# Shaping a minibinder for a ubiquitin-like domain

The target is a ubiquitin-like domain-containing protein from Eubacteriales, possibly just one domain of it. Its site spans a strand edge, neighbouring loops and a helix face with both hydrophobic and charged side chains.

Target sequence: METKLLITLDIASISQSFEVLVPDFLKVKELIPLFVKIAEELSGKMYQSSGTEFLCSCAENTLLDANSTLGEYHIKNGDRFILL

Starting 69-residue minibinder: MKKDNKIIIDFEDPKGAILLKEFIKQLEKTNYSKEELEFYYERFEKQFDQDDPLVKKILKVLKEKIEAQ

This is the structural model for those sequences.
């Protein structure tokens, strides 16, 4: 059974948001570089990566653990995350 | 100004190919445990289109790294 999570990804530094269908089995440490790539490519290269980004859950008001998957966080479709 | 740019990005869509390519780069430059590699292999094998050349590449890289352990 395939499960994809639809999330809203906020890129705070450029005030842009994207909706991403994310496989629930990728760890946060793998997702961060992918989200940076989204920010770079879809913002017209306005986004400049720091190399130290974090992913924050708005629903839980906390930083996501690098070794956890989104499937482990009981994510609901439409949940909002911030790339810092 | 907040820009309301709602684009849905899907790993299995042609527009998502950029994400699969980036994942391949991460696999090639990051050290993973055998358990992590086997988990990702199983999930990509079962959940993604195996006729997609990028998915085939991911599975090949994962298998090579598993066998090198």
């Amino acid at each position: 059974m395939e499960t994809k999570l639809l999330i809203t990804l906020d890129i705070a530094s450029i005030s842009q948001s994207f909706e991403v269908l994310v496989p629930d089995f990728l760890k946060v440490k793998e997702l961060i570089p992918l989200f940076v790539k989204i920010a770079e490519e879809l913002s017209g290269k306005m986004y400049q990566s720091s190399g130290t980004e974090f992913l924050c859950s708005c629903a839980e008001n906390t930083l996501l653990d690098a070794n956890s998957t989104l499937g482990e966080y009981h994510i609901k479709n439409g949940d909002r995350f911030i790339l810092l | 100004m907040k820009k309301d740019n709602k684009i849905i990005i899907d790993f299995e869509d042609p527009k998502g190919a950029i994400l699969l390519k980036e994942f391949i780069k991460q696999l090639e430059k990051t050290n993973y445990s055998k358990e992590e590699l086997e988990f990702y292999y199983e999930r990509f094998e079962k959940q993604f289109d195996q006729d997609d050349p990028l998915v085939k590449k991911i599975l090949k890289v994962l298998k090579e790294k598993i066998e090198a352990q």

All structures and binding effects here, however believable, are computed rather than measured. Each round swaps binder residues in the baseline, the best design so far, and only improvements carry forward.

## Phenylalanine 44 to asparagine, glutamine 47 to arginine

Both original residues lie against target Phe25, and Phe44 also meets target Leu26. How do their replacements fare?

The predicted effect is strongly negative, and no reliable pose emerges. Lost hydrophobic cover is a likely cause, though neither swap is tested alone.

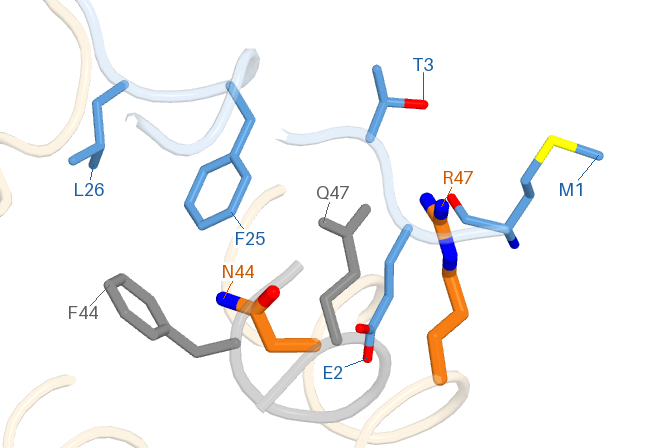
Phenylalanine 44 to asparagine and glutamine 47 to arginine, overlaid on the earlier pose, with old side chains gray, new ones orange and target residues, including Phe25 and Leu26, blue. The close-ups each come from a single predicted structure, whose polar contacts are dashed; the description keeps to bonds found in a majority of the models.

## Tyrosine 32 to valine

Binder Tyr32 hydrogen-bonds to target Glu30. What does valine do here?

The predicted effect is about neutral, so tyrosine stays. Valine only grazes Glu30, suggesting that the hydrogen bond is dispensable.

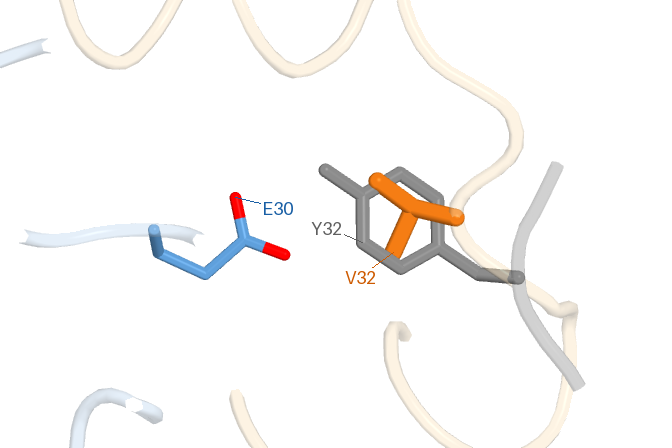
Tyrosine 32 to valine, beside target Glu30.

## Glutamate 22 to methionine

Binder Glu22 rests on the target helix at Leu34 and Lys37. How does methionine compare?

It is expected to hurt badly. The binder finds no dependable placement, and the contacts do not explain why.

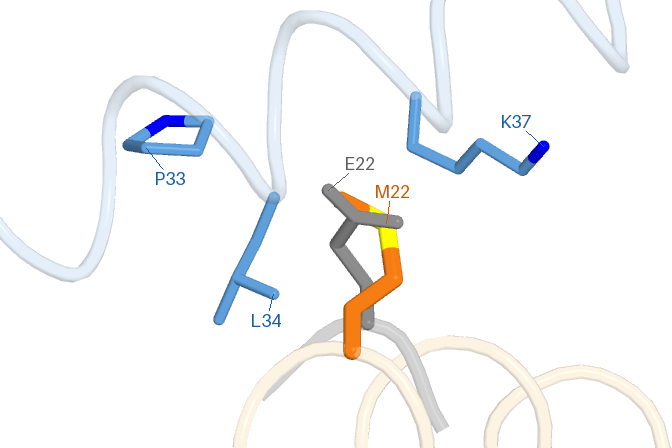
Glutamate 22 to methionine, with target Pro33, Leu34 and Lys37.

## Isoleucine 7 to asparagine, isoleucine 8 to threonine

In the binder's opening loop, Ile7 pairs its backbone with target Glu19, and Ile8 touches target Leu21. What if both turn polar?

The pair outperforms the baseline in silico and is kept. Asn7 loses the backbone bond, while Thr8 meets both Glu19 and Leu21. Threonine, polar but still branched, may suit this partly charged strand, though either swap could be responsible.

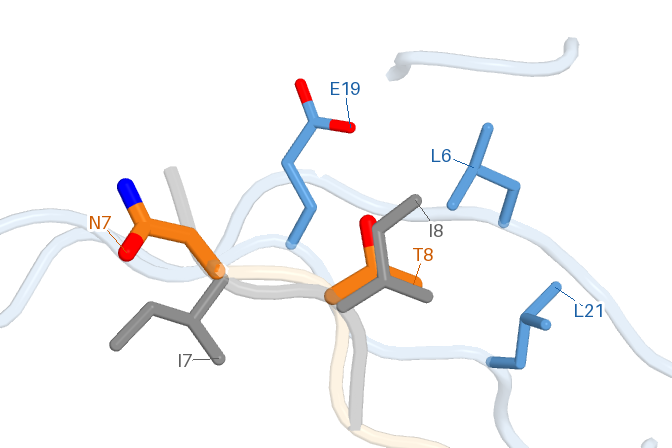
Isoleucine 7 to asparagine and isoleucine 8 to threonine, near target Leu6, Glu19 and Leu21.

## Arginine 43 to phenylalanine, glutamine 47 to leucine

From the binder's second helix, both residues contact target Phe25, with Gln47 also reaching target Thr3. What comes of making them hydrophobic?

The variant underperforms severely in silico, with no trustworthy pose. Perhaps the rim around Phe25 needs some polar character.

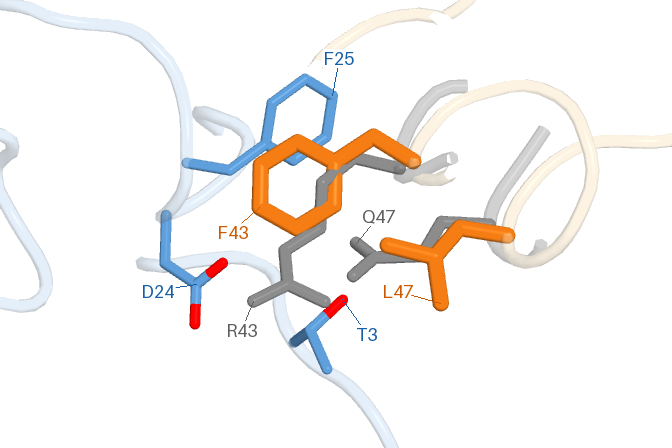
Arginine 43 to phenylalanine and glutamine 47 to leucine, overlaid on the earlier pose near target Thr3, Asp24 and Phe25.

## Isoleucine 18 to phenylalanine

Ile18, in the binder's first helix, touches target Lys37 and Glu41. What does a ring change?

It is expected to help, and joins the baseline. Phenylalanine keeps both contacts and adds target Ile38, probably covering more of the helix's hydrophobic face. Binder Thr8 also gains a hydrogen bond to target Glu19.

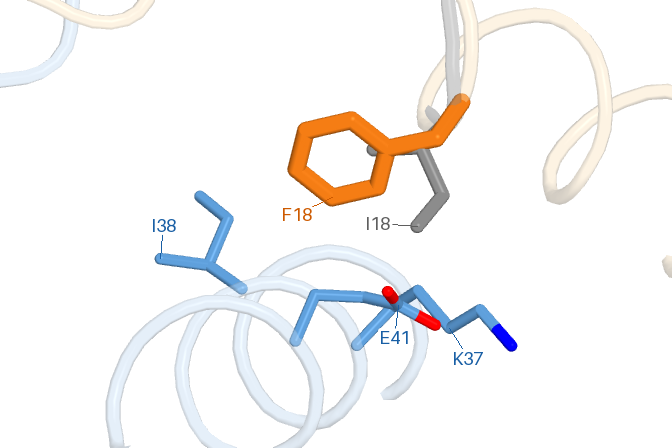
Isoleucine 18 to phenylalanine, with target Lys37, Ile38 and Glu41.

## Aspartate 4 to proline, threonine 30 to asparagine

Neither loop residue steadily touches the target. What follows from swapping them?

The predicted effect is positive, and both carry forward. Pro4 settles on target Leu21, Asn30 makes no lasting contact, and binder Lys2 gains a salt bridge to target Glu19. Binder Thr8 trades its hydrogen bond for contact with target Val20. Proline may stiffen the loop, but its contribution is not isolated.

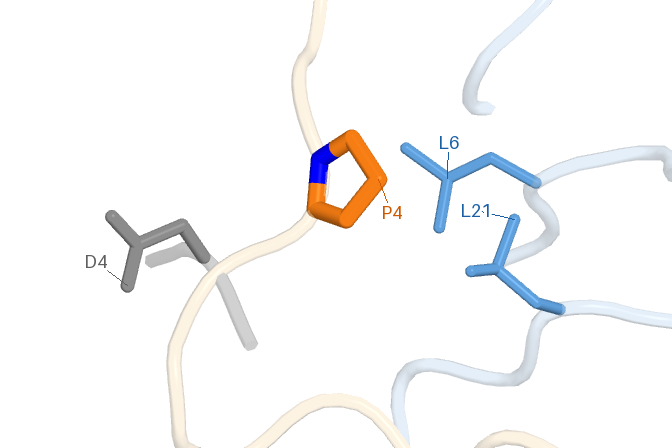
Aspartate 4 to proline, near target Leu6 and Leu21.

## Phenylalanine 23 to asparagine, phenylalanine 44 to aspartate

Together, these binder rings cover target Phe25, Leu26 and Glu30. How do small polar residues compare?

They are expected to hurt greatly, and the complex has no convincing arrangement. Removing both rings probably strips hydrophobic packing from Leu26 and may loosen the binder's fold.

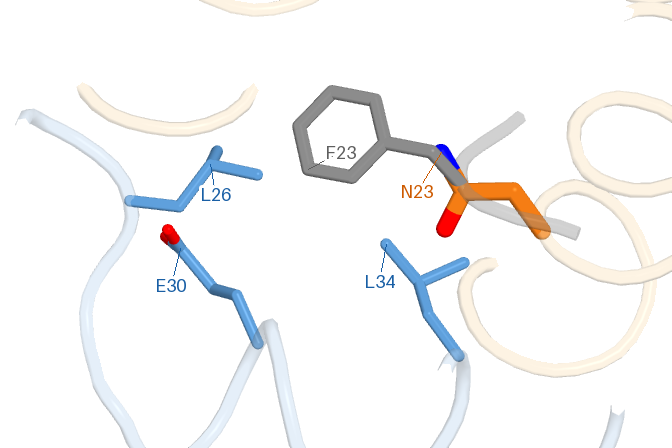
Phenylalanine 23 to asparagine, with target Leu26, Glu30 and Leu34.

## Threonine 8 to serine, leucine 19 to glutamate

Binder Thr8 lies along target Glu19 through Leu21, while binder Leu19 meets target Leu34 and Ile38. What does this pair of swaps bring?

The predicted effect is negative. Ser8 hydrogen-bonds to target Glu19 but leaves the other two residues. The new glutamate keeps leucine's hydrophobic neighbours, which probably suit its charge poorly. Either swap could contribute.

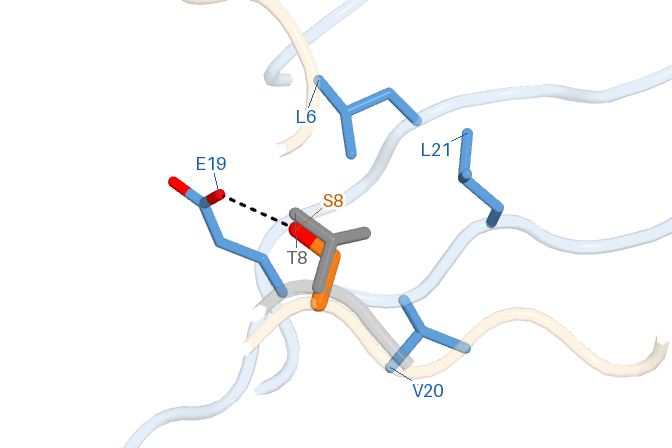
Threonine 8 to serine, beside target Glu19, Val20 and Leu21.

## Phenylalanine 23 to tyrosine, phenylalanine 39 to leucine

Binder Phe23 touches target Leu26 and Glu30, and binder Phe39 touches target Phe25. How do chemically similar replacements do?

They underperform in silico. Tyr23 retains only Leu26, Leu39 has no steady partner, and binder Tyr40 loses its hydrogen bond to the backbone of target Lys27. Thinner packing may outweigh a new salt bridge from binder Arg43 to target Asp24.

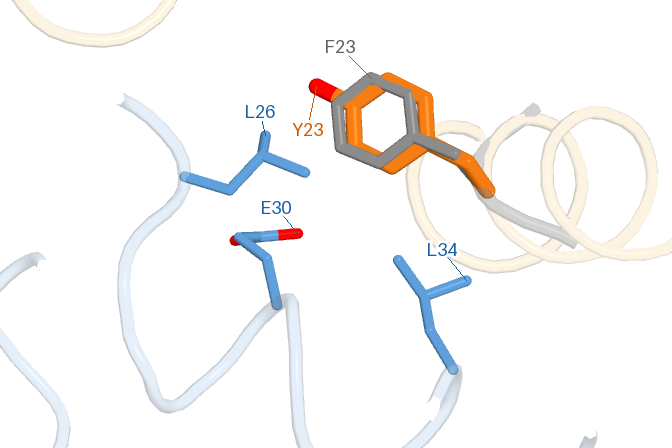
Phenylalanine 23 to tyrosine, with target Leu26, Glu30 and Leu34.

## Phenylalanine 18 to histidine, leucine 19 to lysine

These binder neighbours span target Leu34, Lys37, Ile38 and Glu41. What happens when they become more polar?

The predicted effect is sharply negative, leaving the pose uncertain. Lysine, like glutamate before it, may put charge where the helix favors hydrocarbon, though histidine could share the blame.

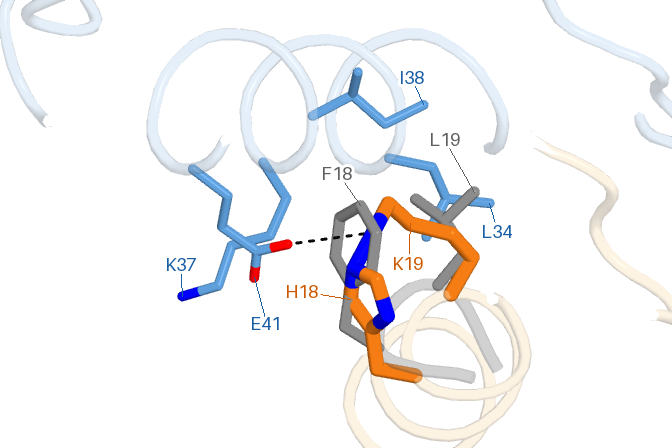
Phenylalanine 18 to histidine and leucine 19 to lysine, near target Leu34, Lys37, Ile38 and Glu41.

## Glutamate 22 to tyrosine

Binder Glu22 still rests on target Leu34 and Lys37. What about an aromatic replacement?

It performs about level in silico, so glutamate remains. Tyrosine keeps both contacts and adds target Pro33. The negative charge appears optional, so its loss alone is unlikely to explain the methionine result.

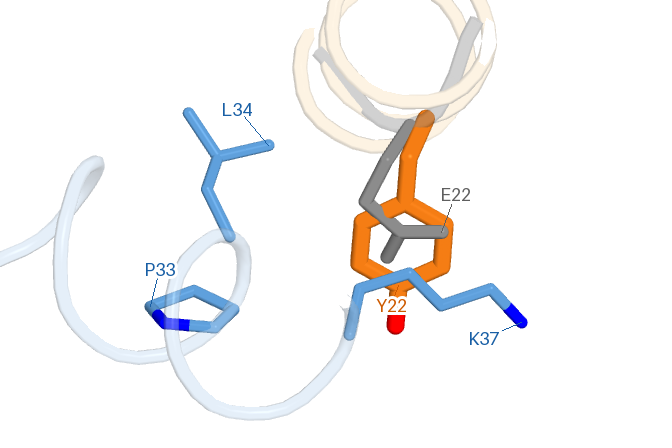
Glutamate 22 to tyrosine, with target Pro33, Leu34 and Lys37.

## Glutamate 12 to isoleucine, phenylalanine 44 to leucine

Binder Glu12 forms a salt bridge with target Lys4, and binder Phe44 covers target Phe25 and Leu26. How do aliphatic side chains fare?

They are expected to hurt substantially. The salt bridge disappears, Leu44 reaches only Phe25, and binder Tyr40 again loses its bond to target Lys27. Both charge pairing and ring bulk may matter.

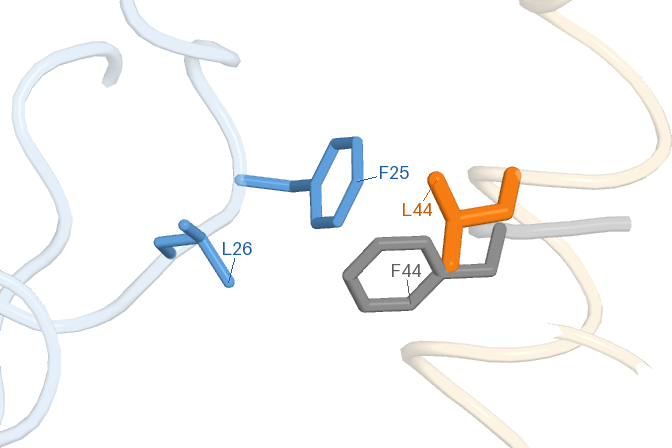
Phenylalanine 44 to leucine, beside target Phe25 and Leu26.

## Lysine 2 to proline, glutamine 26 to methionine

Binder Lys2 forms a salt bridge with target Glu19 and contacts target Leu6, Asn77 and Gly78. Binder Gln26 touches target Pro33. What results from replacing both?

The variant outperforms the baseline in silico and replaces it. Pro2 keeps only Asn77, but Met26 spreads across target Glu30, Pro33 and Leu34. Binder Glu22 gains a salt bridge to target Lys37, and binder Tyr40 a hydrogen bond to target Glu30. Broader helix packing is a plausible reason, though the swaps are not separated.

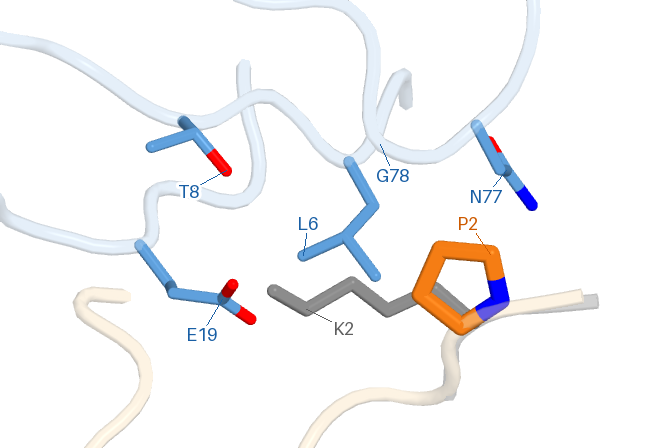
Lysine 2 to proline, near target Leu6, Glu19, Asn77 and Gly78.

## Lysine 3 to asparagine, tyrosine 41 to arginine

Binder Lys3 just brushes target Leu6, and binder Tyr41 has no regular target partner. Do these swaps shift anything?

Little change is predicted, and neither is kept. Both new residues lack steady target contacts, which probably explains the tie.

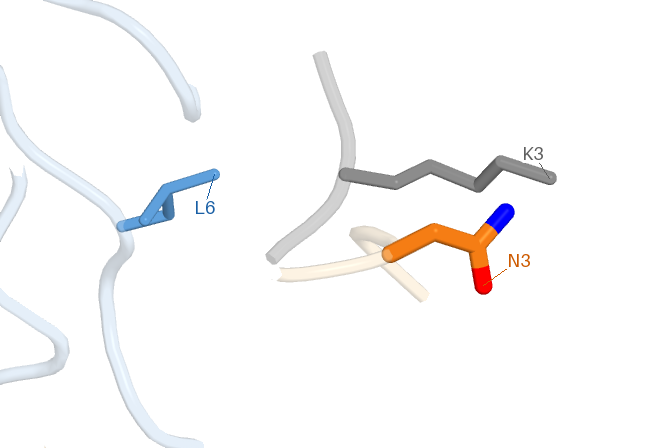
Lysine 3 to asparagine, near target Leu6.

## Lysine 3 to asparagine, glutamine 50 to valine

Binder Lys3 still skims target Leu6, while binder Gln50 sits in a loop outside the interface. How does this combination do?

It is expected neither to help nor to hurt, so the baseline stands. Again, neither replacement engages the target consistently.

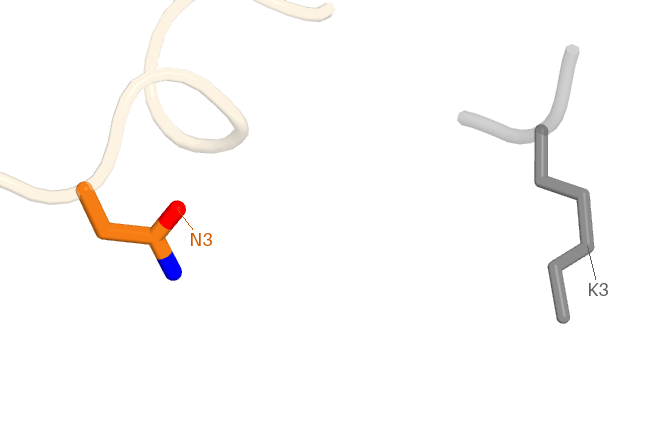
Lysine 3 to asparagine, with the old binder overlaid on the new pose and no target residue near enough to draw.

## What the predictions favor

The best design is: MPKPNKNTIDFEDPKGAFLLKEFIKMLEKNNYSKEELEFYYERFEKQFDQDDPLVKKILKVLKEKIEAQ

It carries Pro2, Pro4, Asn7, Thr8, Phe18, Met26 and Asn30, and far outperforms the start in silico, with a confidently modelled interface.

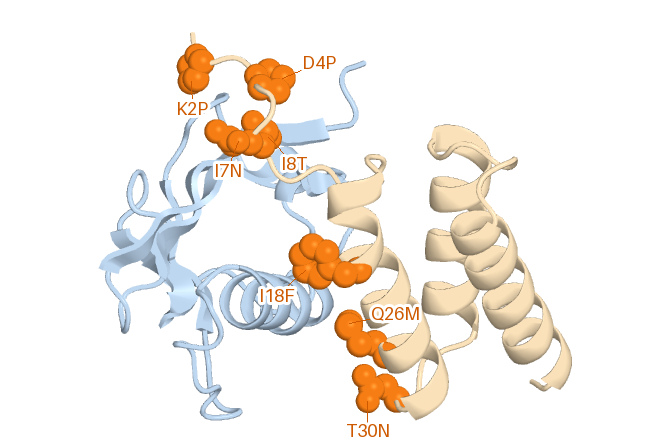
The final complex, with the target pale blue, the binder pale orange and side chains changed from the start as orange spheres.

Along the target's strands, the predictions favor backbone pairing and hydrophobic packing from binder Ile9, with threonine beside it and acidic binder residues 10 and 12 facing target Lys4.

On the target helix, they favor hydrophobic binder side chains: phenylalanine at 18, the only gain traced to a single swap, plus leucine at 19 and methionine at 26. Binder position 22 accepts glutamate or tyrosine, but not methionine.

Around target Phe25 and Leu26, they favor aromatic rings at binder positions 11, 23, 39, 40, 44 and 48, bordered by polar Arg43 and Gln47. Paired swaps suggest what to avoid: replacing binder Phe23 or Phe44, putting charge at position 19, or making both border residues hydrophobic.